Side-chain swaps in a nanobody against an Oxalobacteraceae helix-turn-helix domain protein

Target, the helix-turn-helix domain protein: MRSIGEILKEERLRLAMNQDDFAAVGGLKRRAQTLYEQNERSPDAVYLRALAAIGVDVQYILTGEQAASALTQFEKDLLAGYRNLDQRGKAGVLGMINGMNAEPGDMQHHFIKQPVSGRTNSR

Starting binder, a nanobody (VHH): QVQLVESGGGLVQPGGSLRLSCAASRSISGMALVGWYRQAPGKERESVASHNKNGVTNYADSVKGRFTISRDNAKNTVYLQMNSLKPEDTAVYYCTTIDDYRGKRSWGQGTQVTVSS

Modelled complex:
């Protein structure tokens, strides 16, 4: 099992951030970040919640397993962009998606009932 | 993309004060981090002050107690109040933000602060 510090460093590098900036987002200084990445201290919940705001995968850090490992980077970017829209923008995006996926005679009762967190590897 | 424009730099005597302003082209209330860096000639750019989304501030040890970062979300403006200025504070000061979309950093163009008699 990879350590919390190893995964924390991996997530920081994935976001192309140095330790100063990553710590500052979490409300801490670089020394605290270095200690976390070396497994000499464990990060607290307040720090982790702040990092989640920039797309750090907190479940991955804490459990070693990603919640939705099937999501591509494009899908992650799409969700983040959608969240930045106002209510009308969100409705517009959903309306476009529903319109593009509609089939003759399609009823919403037939949509897929699979859990959102399913482990799918399809690409 | 956030555009950041600094102002308020200038020449000041040791012991003096300056207030830097940074106007953002978008709302800063959702930014994961706002902050100030500086770069003296021949030196690496260094963090001076930051203010995260939860209101936690961090300062470089060399400026702690003398500098104060603040923000006005209604005006989309970040400030750096610089008191008791020293010659070693001479640098170009850059405003910076990290968004809460992809953790993307944006930089301003910089404003010169010169502390000399």
């Amino acid at each position: 099992m990879r350590s919390i510090g190893e995964i924390l460093k991996e997530e920081r590098l994935r976001l192309a951030m140095n330790q100063d900036d990553f710590a500052a987002v979490g409300g801490l200084k670089r020394r605290a970040q270095t200690l976390y990445e070396q497994n000499e201290r464990s990060p607290d919940a307040v720090y982790l919640r702040a990092l989640a705001a920039i797309g750090v995968d907190v479940q991955y850090i804490l459990t070693g397993e990603q919640a939705a490992s099937a999501l591509t980077q494009f899908e992650k970017d799409l969700l983040a962009g959608y969240r930045n829209l106002d209510q009308r923008g969100k409705a517009g995006v959903l309306g476009m998606i529903n319109g593009m996926n509609a089939e003759p005679g399609d009823m919403q009762h037939h949509f897929i009932k699979q859990p959102v967190s399913g482990r799918t590897n399809s690409r | 993309q956030v555009q950041l424009v600094e102002s308020g730099g200038g020449l000041v005597q040791p012991g003096g004060s300056l207030r830097l302003s940074c106007a953002a082209s978008r709302s800063i209330s959702g930014m994961a981090l706002v902050g100030w860096y500086r770069q003296a000639p021949g030196k690496e750019r260094e963090s001076v002050a930051s203010h995260n989304k939860n209101g936690v501030t961090n300062y470089a040890d060399s400026v702690k107690g003398r500098f104060t970062i603040s923000r006005d979300n209604a005006k989309n403006t970040v400030y750096l109040q610089m008191n008791s200025l020293k010659p070693e504070d001479t640098a170009v000061y850059y405003c910076t933000t990290i968004d809460d979309y992809r953790g993307k950093r944006s930089w301003g163009q910089g404003t010169q602060v010169t502390v000399s008699s």

The site on the target comprises the helical residues Leu15, Asp20, Asp21, Ala24, Val25, Gly26, Ala53 and Ile54, and the loop residues Met17, Asn18, Gly27, Leu28, Lys29 and Gly55. Numbering is sequential along each chain and follows no antibody scheme. Structures and outcomes alike come from computed models of the complex and its interface, and nothing is measured. Each mutant is made from the parent, the best design so far, which at first is the starting binder.

The first mutant pairs p.Asp99Glu with p.Tyr101Met in CDR3. Asp99 grazes target Ile54, and Tyr101 has no consistent contact. The mutant's predicted grip is about as tight as before, so the parent stays. Glu99 still only grazes Ile54, while Met101 forms a backbone-to-backbone hydrogen bond with target Ala53. That bond brings no evident net benefit here.

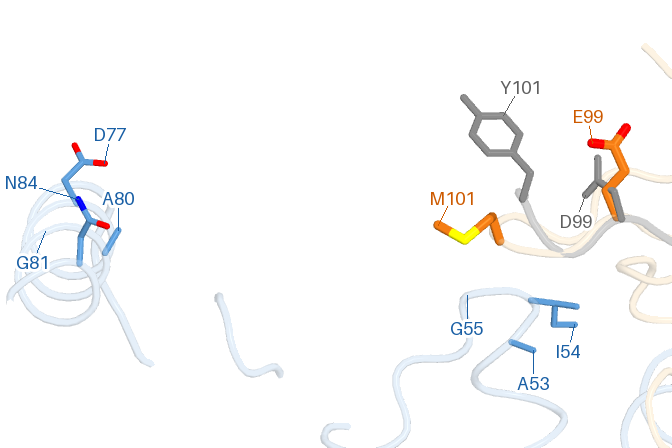
Swaps p.Tyr101Met and p.Asp99Glu near target Ala53, Ile54 and Gly55, with old side chains in gray, new ones in orange and target residues in blue. Each close-up shows one of several predicted models, with close polar atoms joined by dashes; the text follows the consensus of the predictions, so the two can differ.

Next come p.Asn58Asp in CDR2 and p.Asp100Leu in CDR3. Asn58 hydrogen-bonds to the backbone of target Leu28, and Asp100 brushes target Ala53 and Ile54. Introduced together, the swaps compromise the predicted affinity and are dropped. The mutant cannot be placed reliably on the target, so there are no contacts to explain the loss or assign it to either swap.

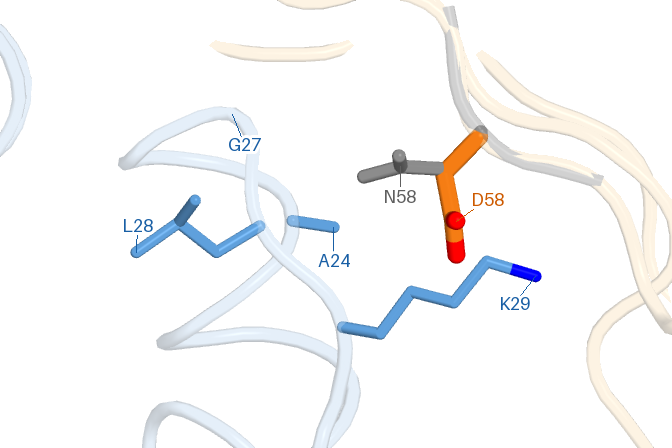
Swap p.Asn58Asp, laid onto the parent's pose, with target Ala24, Gly27, Leu28 and Lys29.

A triple mutant combines p.Val56Phe in CDR2 with p.Arg102Asn and p.Arg105Lys in CDR3. Val56 rests on target Gly27, Arg102 skims target Leu15 and Ile54, and Arg105 lies against target Asp21 in a salt bridge. The modelled interaction benefits greatly, and this mutant becomes the parent. Phe56 covers Gly27, Asn102 remains peripheral, and Lys105 keeps the salt bridge without the packing. Binder Tyr37 now packs against Asp21, and binder Asn58 against target Lys29. An aromatic ring may suit the backbone that a glycine leaves exposed, and lysine may leave more room around Asp21, but no swap can be credited alone.

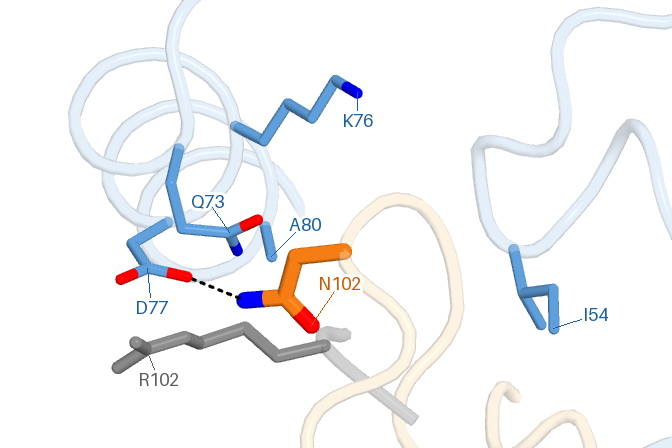
Swap p.Arg102Asn with target Ile54, Gln73, Lys76, Asp77 and Ala80.

In CDR3, p.Asn102Phe and p.Gly103Ser replace residues that lightly touch target Ile54, with Asn102 also near target Leu15 and Gly103 near target Met17. The computed outcome is a loss of binding, and the parent stays. Ser103 hydrogen-bonds to the Ile54 backbone, but Phe102 finds no stable partner. An unburied ring or the loss of glycine's flexibility could outweigh the new bond.

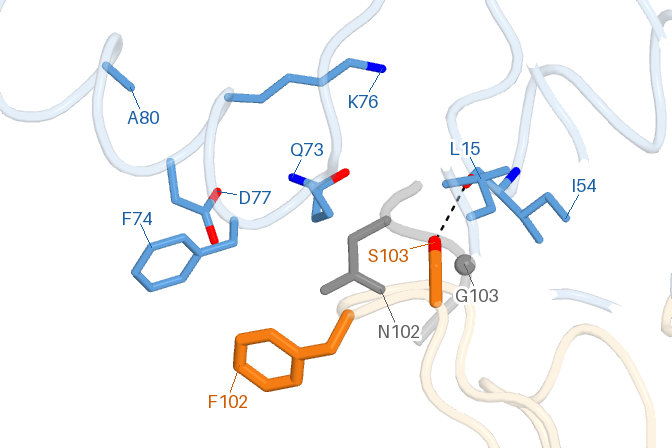
Swaps p.Gly103Ser and p.Asn102Phe with target residues including Leu15, Ile54 and Phe74.

The single swap p.Tyr101Gly removes a CDR3 ring that, in this parent, brushes target Ala53, Ile54 and Gly55. With this change the binder is expected to bind better, and Gly101 is carried forward. Its backbone hydrogen-bonds to that of Ala53. Met101 makes the same bond in the first mutant without a gain, so glycine's small size or backbone freedom probably matters too.

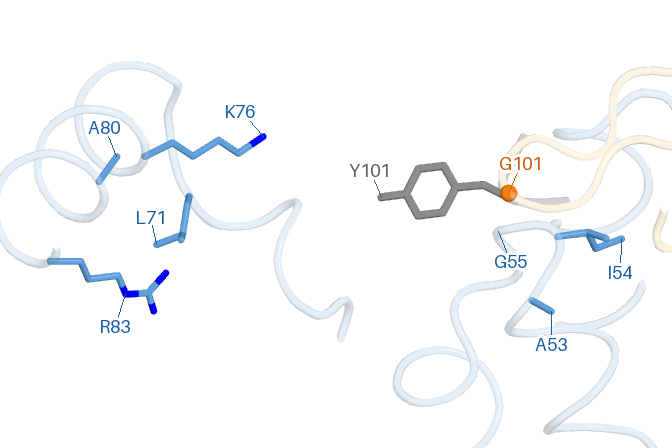
Swap p.Tyr101Gly with target residues including Ala53, Ile54 and Gly55.

The pair p.Gly101Tyr and p.Asn102Arg restores two starting residues. Gly101 holds the bond to target Ala53, and Asn102 skims target Leu15 and Ile54. According to the prediction, this mutant binds worse than the parent, and it is set aside. Tyr101 loses the bond and only grazes Ile54, Arg102 stays marginal, and binder Ile98 gains contact with target Val25. The result fits a preference for glycine at 101.

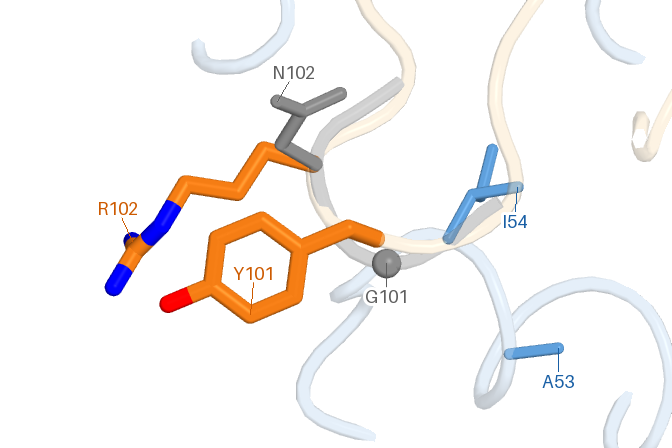
Swaps p.Gly101Tyr and p.Asn102Arg with target Ala53 and Ile54.

Two earlier swaps now meet, p.Asp99Glu and p.Asp100Leu. Both aspartates graze target Ile54, and Asp100 also grazes target Ala53. The mutant's modelled grip is tighter than before, making it the new parent. Glu99 stays at the margin, while Leu100 settles against Ala53. Leucine plausibly suits alanine's methyl group better than a carboxylate does, though neither swap is tested alone.

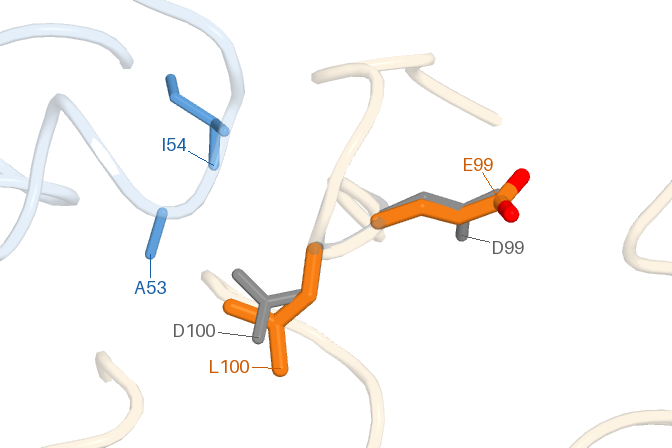
Swaps p.Asp100Leu and p.Asp99Glu with target Ala53 and Ile54.

The next mutant carries p.Phe56Gly and p.Gly101Tyr. Phe56 lies over target Gly27 and Leu28, and Gly101 bonds to target Ala53. Once they are introduced, the predicted affinity is severely compromised, and neither is kept. Gly56 merely brushes target Asp20, and Tyr101 now sits on Gly27. This change of partners suggests that the binder shifts on the target when both contacts are disturbed.

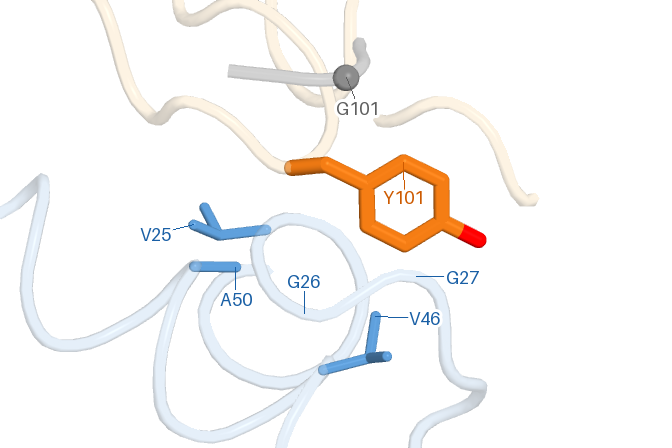
Swap p.Gly101Tyr, with the parent laid onto the mutant's pose, near target Val25, Gly26, Gly27, Val46 and Ala50.

In CDR1, p.Leu33His replaces a leucine nestled against target Asp21, Ala24 and Val25. The computed interaction suffers heavily, so Leu33 stays. His33 keeps Ala24 and Val25 but loses Asp21. Binder Tyr37 loses its bond to target Asn18 and its packing against Asp21, and binder Asn52 loses its bond to Ala24, while CDR2 picks up contacts with target Gly27 and Val46. A flat, polar ring apparently fits this helix surface poorly and unsettles its neighbours.

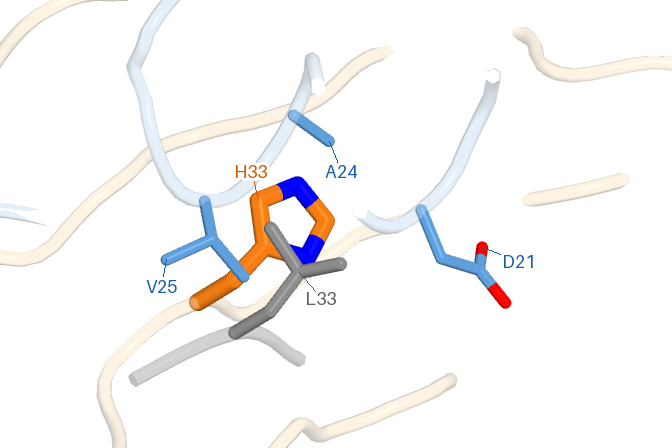
Swap p.Leu33His with target Asp21, Ala24 and Val25.

In CDR2, p.Asn52Thr changes a residue that hydrogen-bonds to the backbone of target Ala24 and Val25 and leans on Val25. The predicted outcome is a large loss of binding, and the swap is dropped. Thr52 makes only faint contact with those two and target Gly27. Binder Leu33 and Tyr37 lose their packing against target Asp21, and new links from binder Tyr59 and Asp61 to target Lys29 do not compensate. Threonine probably cannot reach the backbone as asparagine's amide does.

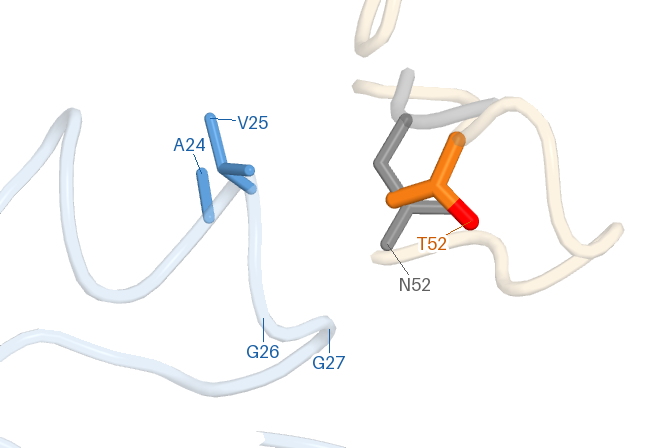
Swap p.Asn52Thr with target Ala24, Val25, Gly26 and Gly27.

Another mutant joins p.Asn52Leu, p.Glu99Leu and p.Gly103Met. Asn52 bonds to target Ala24 and Val25, Glu99 grazes target Ile54, and Gly103 in this parent shares a backbone hydrogen bond with Ile54. If these swaps are made, the binder is expected to bind far worse, so the parent stays. No trustworthy pose emerges to show why. Leucine is close to asparagine in size but has no side-chain hydrogen bonding, which is one possible cause.

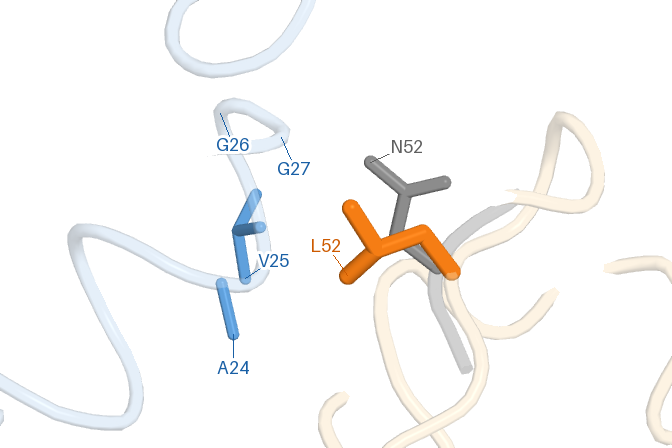
Swap p.Asn52Leu, laid onto the parent's pose, with target Ala24 through Gly27.

Now p.Asn58Asp is made alone, where Asn58 hydrogen-bonds to target Lys29. According to the prediction, the mutant binds much as the parent does, and it is not adopted. Asp58 forms a salt bridge with Lys29, perhaps an even trade of one polar contact for another. This mutant also carries Leu100, so the earlier loss with that pair seems to depend on the surrounding sequence.

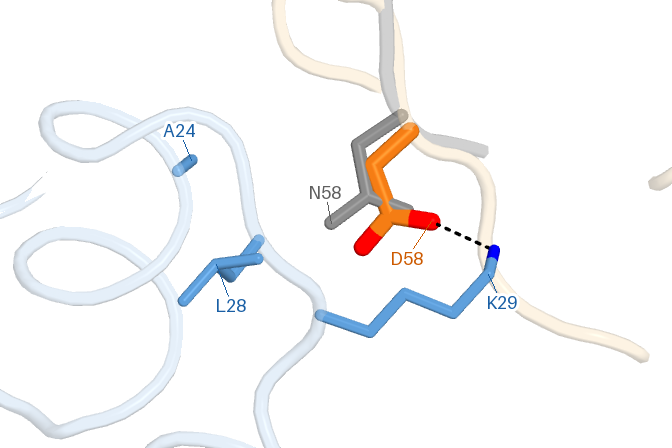
Swap p.Asn58Asp with target Ala24, Leu28 and Lys29.

The swaps p.Leu33Asp, p.Phe56Tyr and p.Tyr59Phe span CDR1 and CDR2. Leu33 sits against target Asp21, Ala24 and Val25, Phe56 covers target Gly27 and Leu28, and Tyr59 has no lasting contact. The predicted grip is much looser than before, and all three are dropped. Asp33 keeps only Ala24 and Val25, Tyr56 meets Gly27 and target Val46, and the Phe59 backbone bonds to target Lys29. Binder Tyr37 and Asn52 lose the same contacts as with His33. That echo points to position 33, where a carboxylate may also repel Asp21, though the other swaps could contribute.

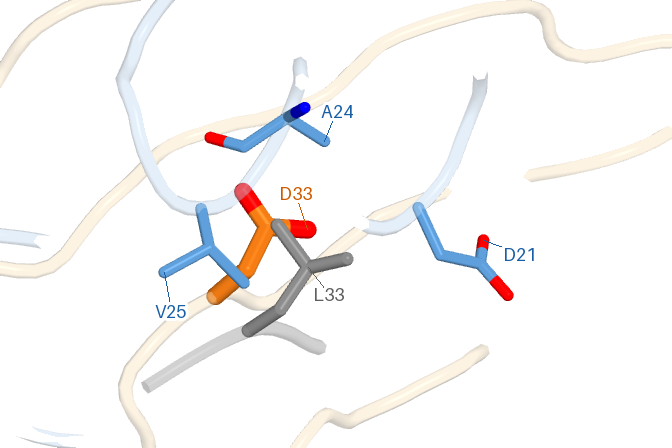
Swap p.Leu33Asp with target Asp21, Ala24 and Val25.

One swap in each CDR gives p.Ile28Leu, p.Asn58Asp and p.Lys104Arg. Binder Ile28 and Lys104 have no regular partner, while Asn58 bonds to target Lys29. Introduced into the binder, the three leave the modelled affinity roughly conserved, and the parent stays. Asp58 again forms the salt bridge. The other two positions remain out of steady contact, which likely explains their tolerance.

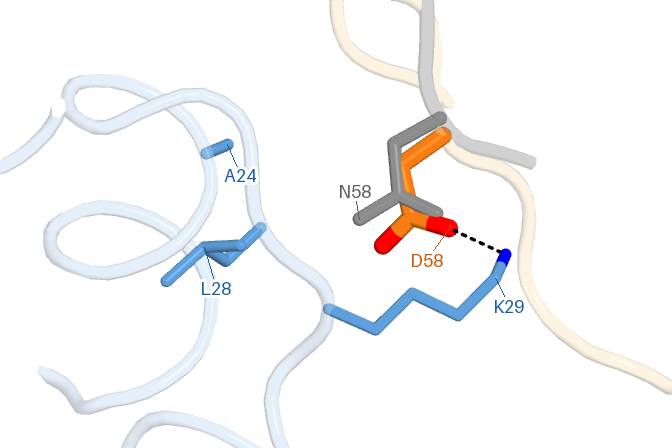
Swap p.Asn58Asp in the triple mutant, with target Ala24, Leu28 and Lys29.

Next are p.Asn52Leu, p.Glu99Tyr and p.Gly103Ser. Asn52 bonds to the target backbone at Ala24 and Val25, and Gly103 does so at Ile54, which Glu99 grazes. The predicted interaction suffers greatly, and the mutant is set aside. Again no dependable pose is found. Both mutants with Leu52 also replace Glu99 and Gly103, so the causes cannot be separated.

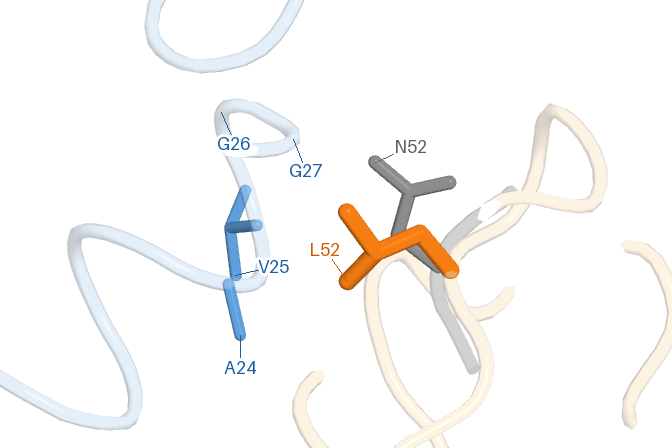
Swap p.Asn52Leu, overlaid on the parent's pose, with target Ala24, Val25, Gly26 and Gly27.

Made alone, p.Lys104Arg changes a CDR3 lysine with no persistent target contact. The computed outcome is no real change in binding, and Lys104 stays. Arg104 also lacks a partner, so this swap probably just preserves a charge outside the interface.

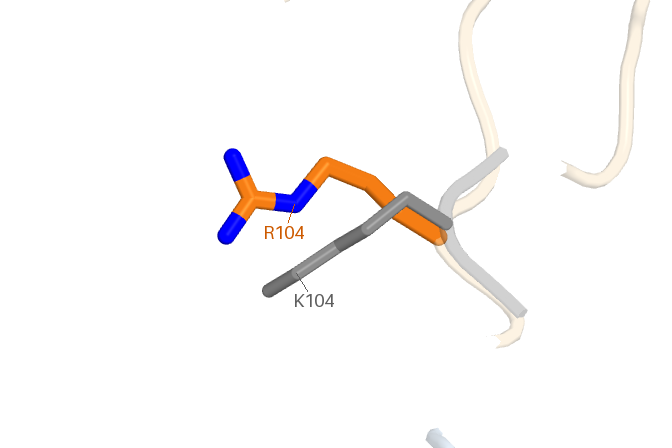
Swap p.Lys104Arg, with no target residue near enough to draw.

A further mutant combines p.Asn52Thr, p.Gly101Ile and p.Gly103Ile. All three old residues bond to target backbone: Asn52 at Ala24 and Val25, Gly101 at Ala53, and Gly103 at Ile54. With these swaps the binder is predicted to bind far worse, and none is kept. Those bonds all vanish. Thr52 rests on Val25, Ile101 has no stable contact, and Ile103 lies against target Leu15 and Met17, while binder Leu33 comes off Ala24 and Val25. New nonpolar contacts apparently cannot replace what is lost, and Thr52 alone is already very costly.

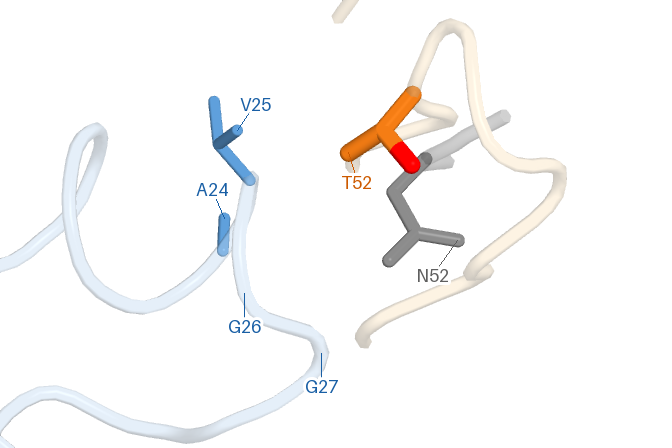
Swap p.Asn52Thr in the triple mutant, with target Ala24 through Gly27.

The swaps p.Gly101Tyr, p.Asn102Arg and p.Lys105Arg return three CDR3 positions to their starting residues. Gly101 bonds to target Ala53, Asn102 skims target Leu15 and Ile54, and Lys105 pairs with target Asp21. According to the prediction, the mutant binds far worse than the parent, which stays. Tyr101 makes backbone bonds to Ala53 and target Gly55, Arg102 remains peripheral, and Arg105 keeps the salt bridge. Binder Ile98 loses its packing against Asp21, but the contacts otherwise do little to explain so large a drop.

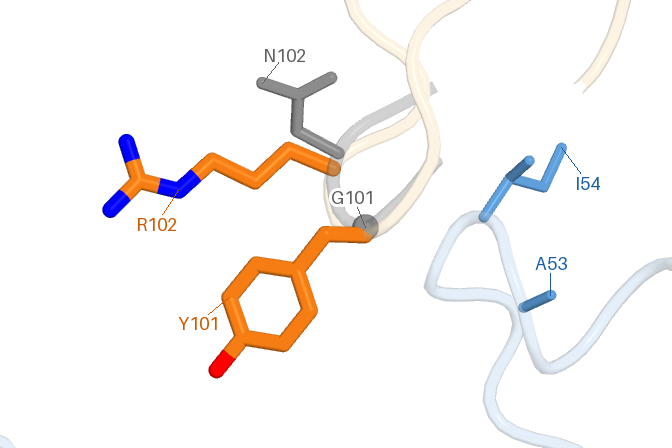
Swaps p.Gly101Tyr and p.Asn102Arg in the triple mutant, with target Ala53 and Ile54.

The pair p.Gly101Tyr and p.Lys105Arg leaves Asn102 in place while changing the partners of target Ala53 and Asp21. The modelled grip is much looser than before, and the parent stays. The backbone bond and the salt bridge both survive, yet binder Ile98 again comes off Asp21. The loss therefore does not require Arg102. Arginine at 105 may crowd the area around Asp21, though its effect is not separated from that of Tyr101.

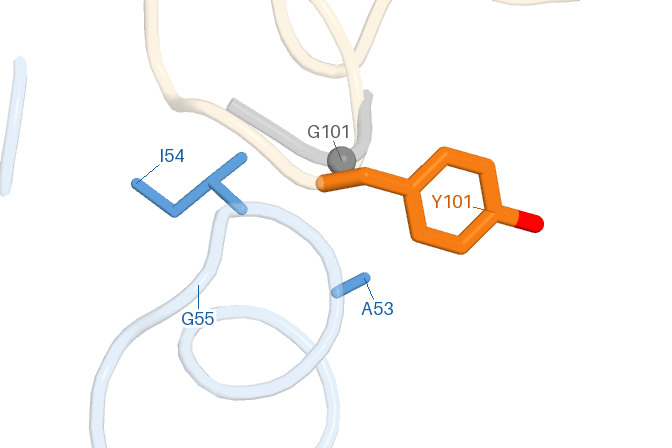
Swap p.Gly101Tyr with target Ala53, Ile54 and Gly55.

The best design overall carries p.Val56Phe, p.Asp99Glu, p.Asp100Leu, p.Tyr101Gly, p.Arg102Asn and p.Arg105Lys. It is predicted to bind far better than the starting binder, and its interface is modelled with confidence.

Its sequence: QVQLVESGGGLVQPGGSLRLSCAASRSISGMALVGWYRQAPGKERESVASHNKNGFTNYADSVKGRFTISRDNAKNTVYLQMNSLKPEDTAVYYCTTIELGNGKKSWGQGTQVTVSS

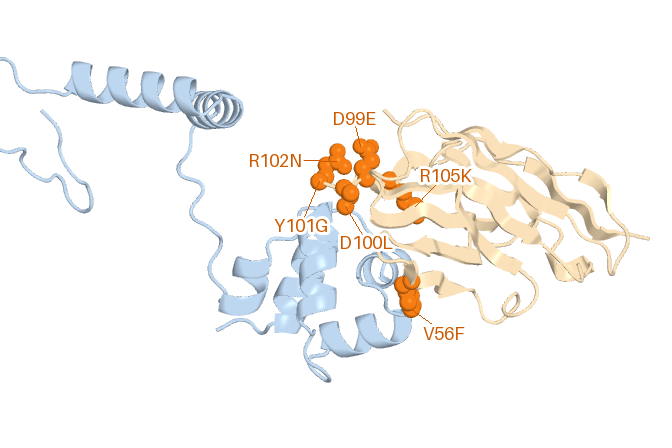
The whole final complex, with the target in pale blue, the binder in pale orange and side chains that differ from the start as orange spheres.

Against the target helix bearing Asp21, Ala24 and Val25, the predictions favor an aliphatic leucine at binder position 33 and an asparagine at 52 to hydrogen-bond with the backbone. A single swap at either causes a large predicted loss. Around target Asp21, the favored arrangement has framework Tyr37 bonding to it and to target Asn18, binder Ile98 packed against it and target Met17, and binder Lys105 supplying a salt bridge. Over target Gly27 and Leu28, it places an aromatic Phe56. The support for Phe56 and Lys105 comes only from combined swaps.

Beside target Ala53 and Ile54, the predictions favor a CDR3 with a nonpolar Leu100 and with glycines at 101 and 103 that bond backbone to backbone, although only Gly101 is tested alone. In the best design, binder position 58 accepts asparagine or aspartate opposite target Lys29, and binder positions 28 and 104 tolerate conservative swaps. The predictions argue against polar or charged residues at 33, giving up the amide at 52, stripping the ring from 56, bulky replacements for the two glycines, and restoring Arg105 together with Tyr101.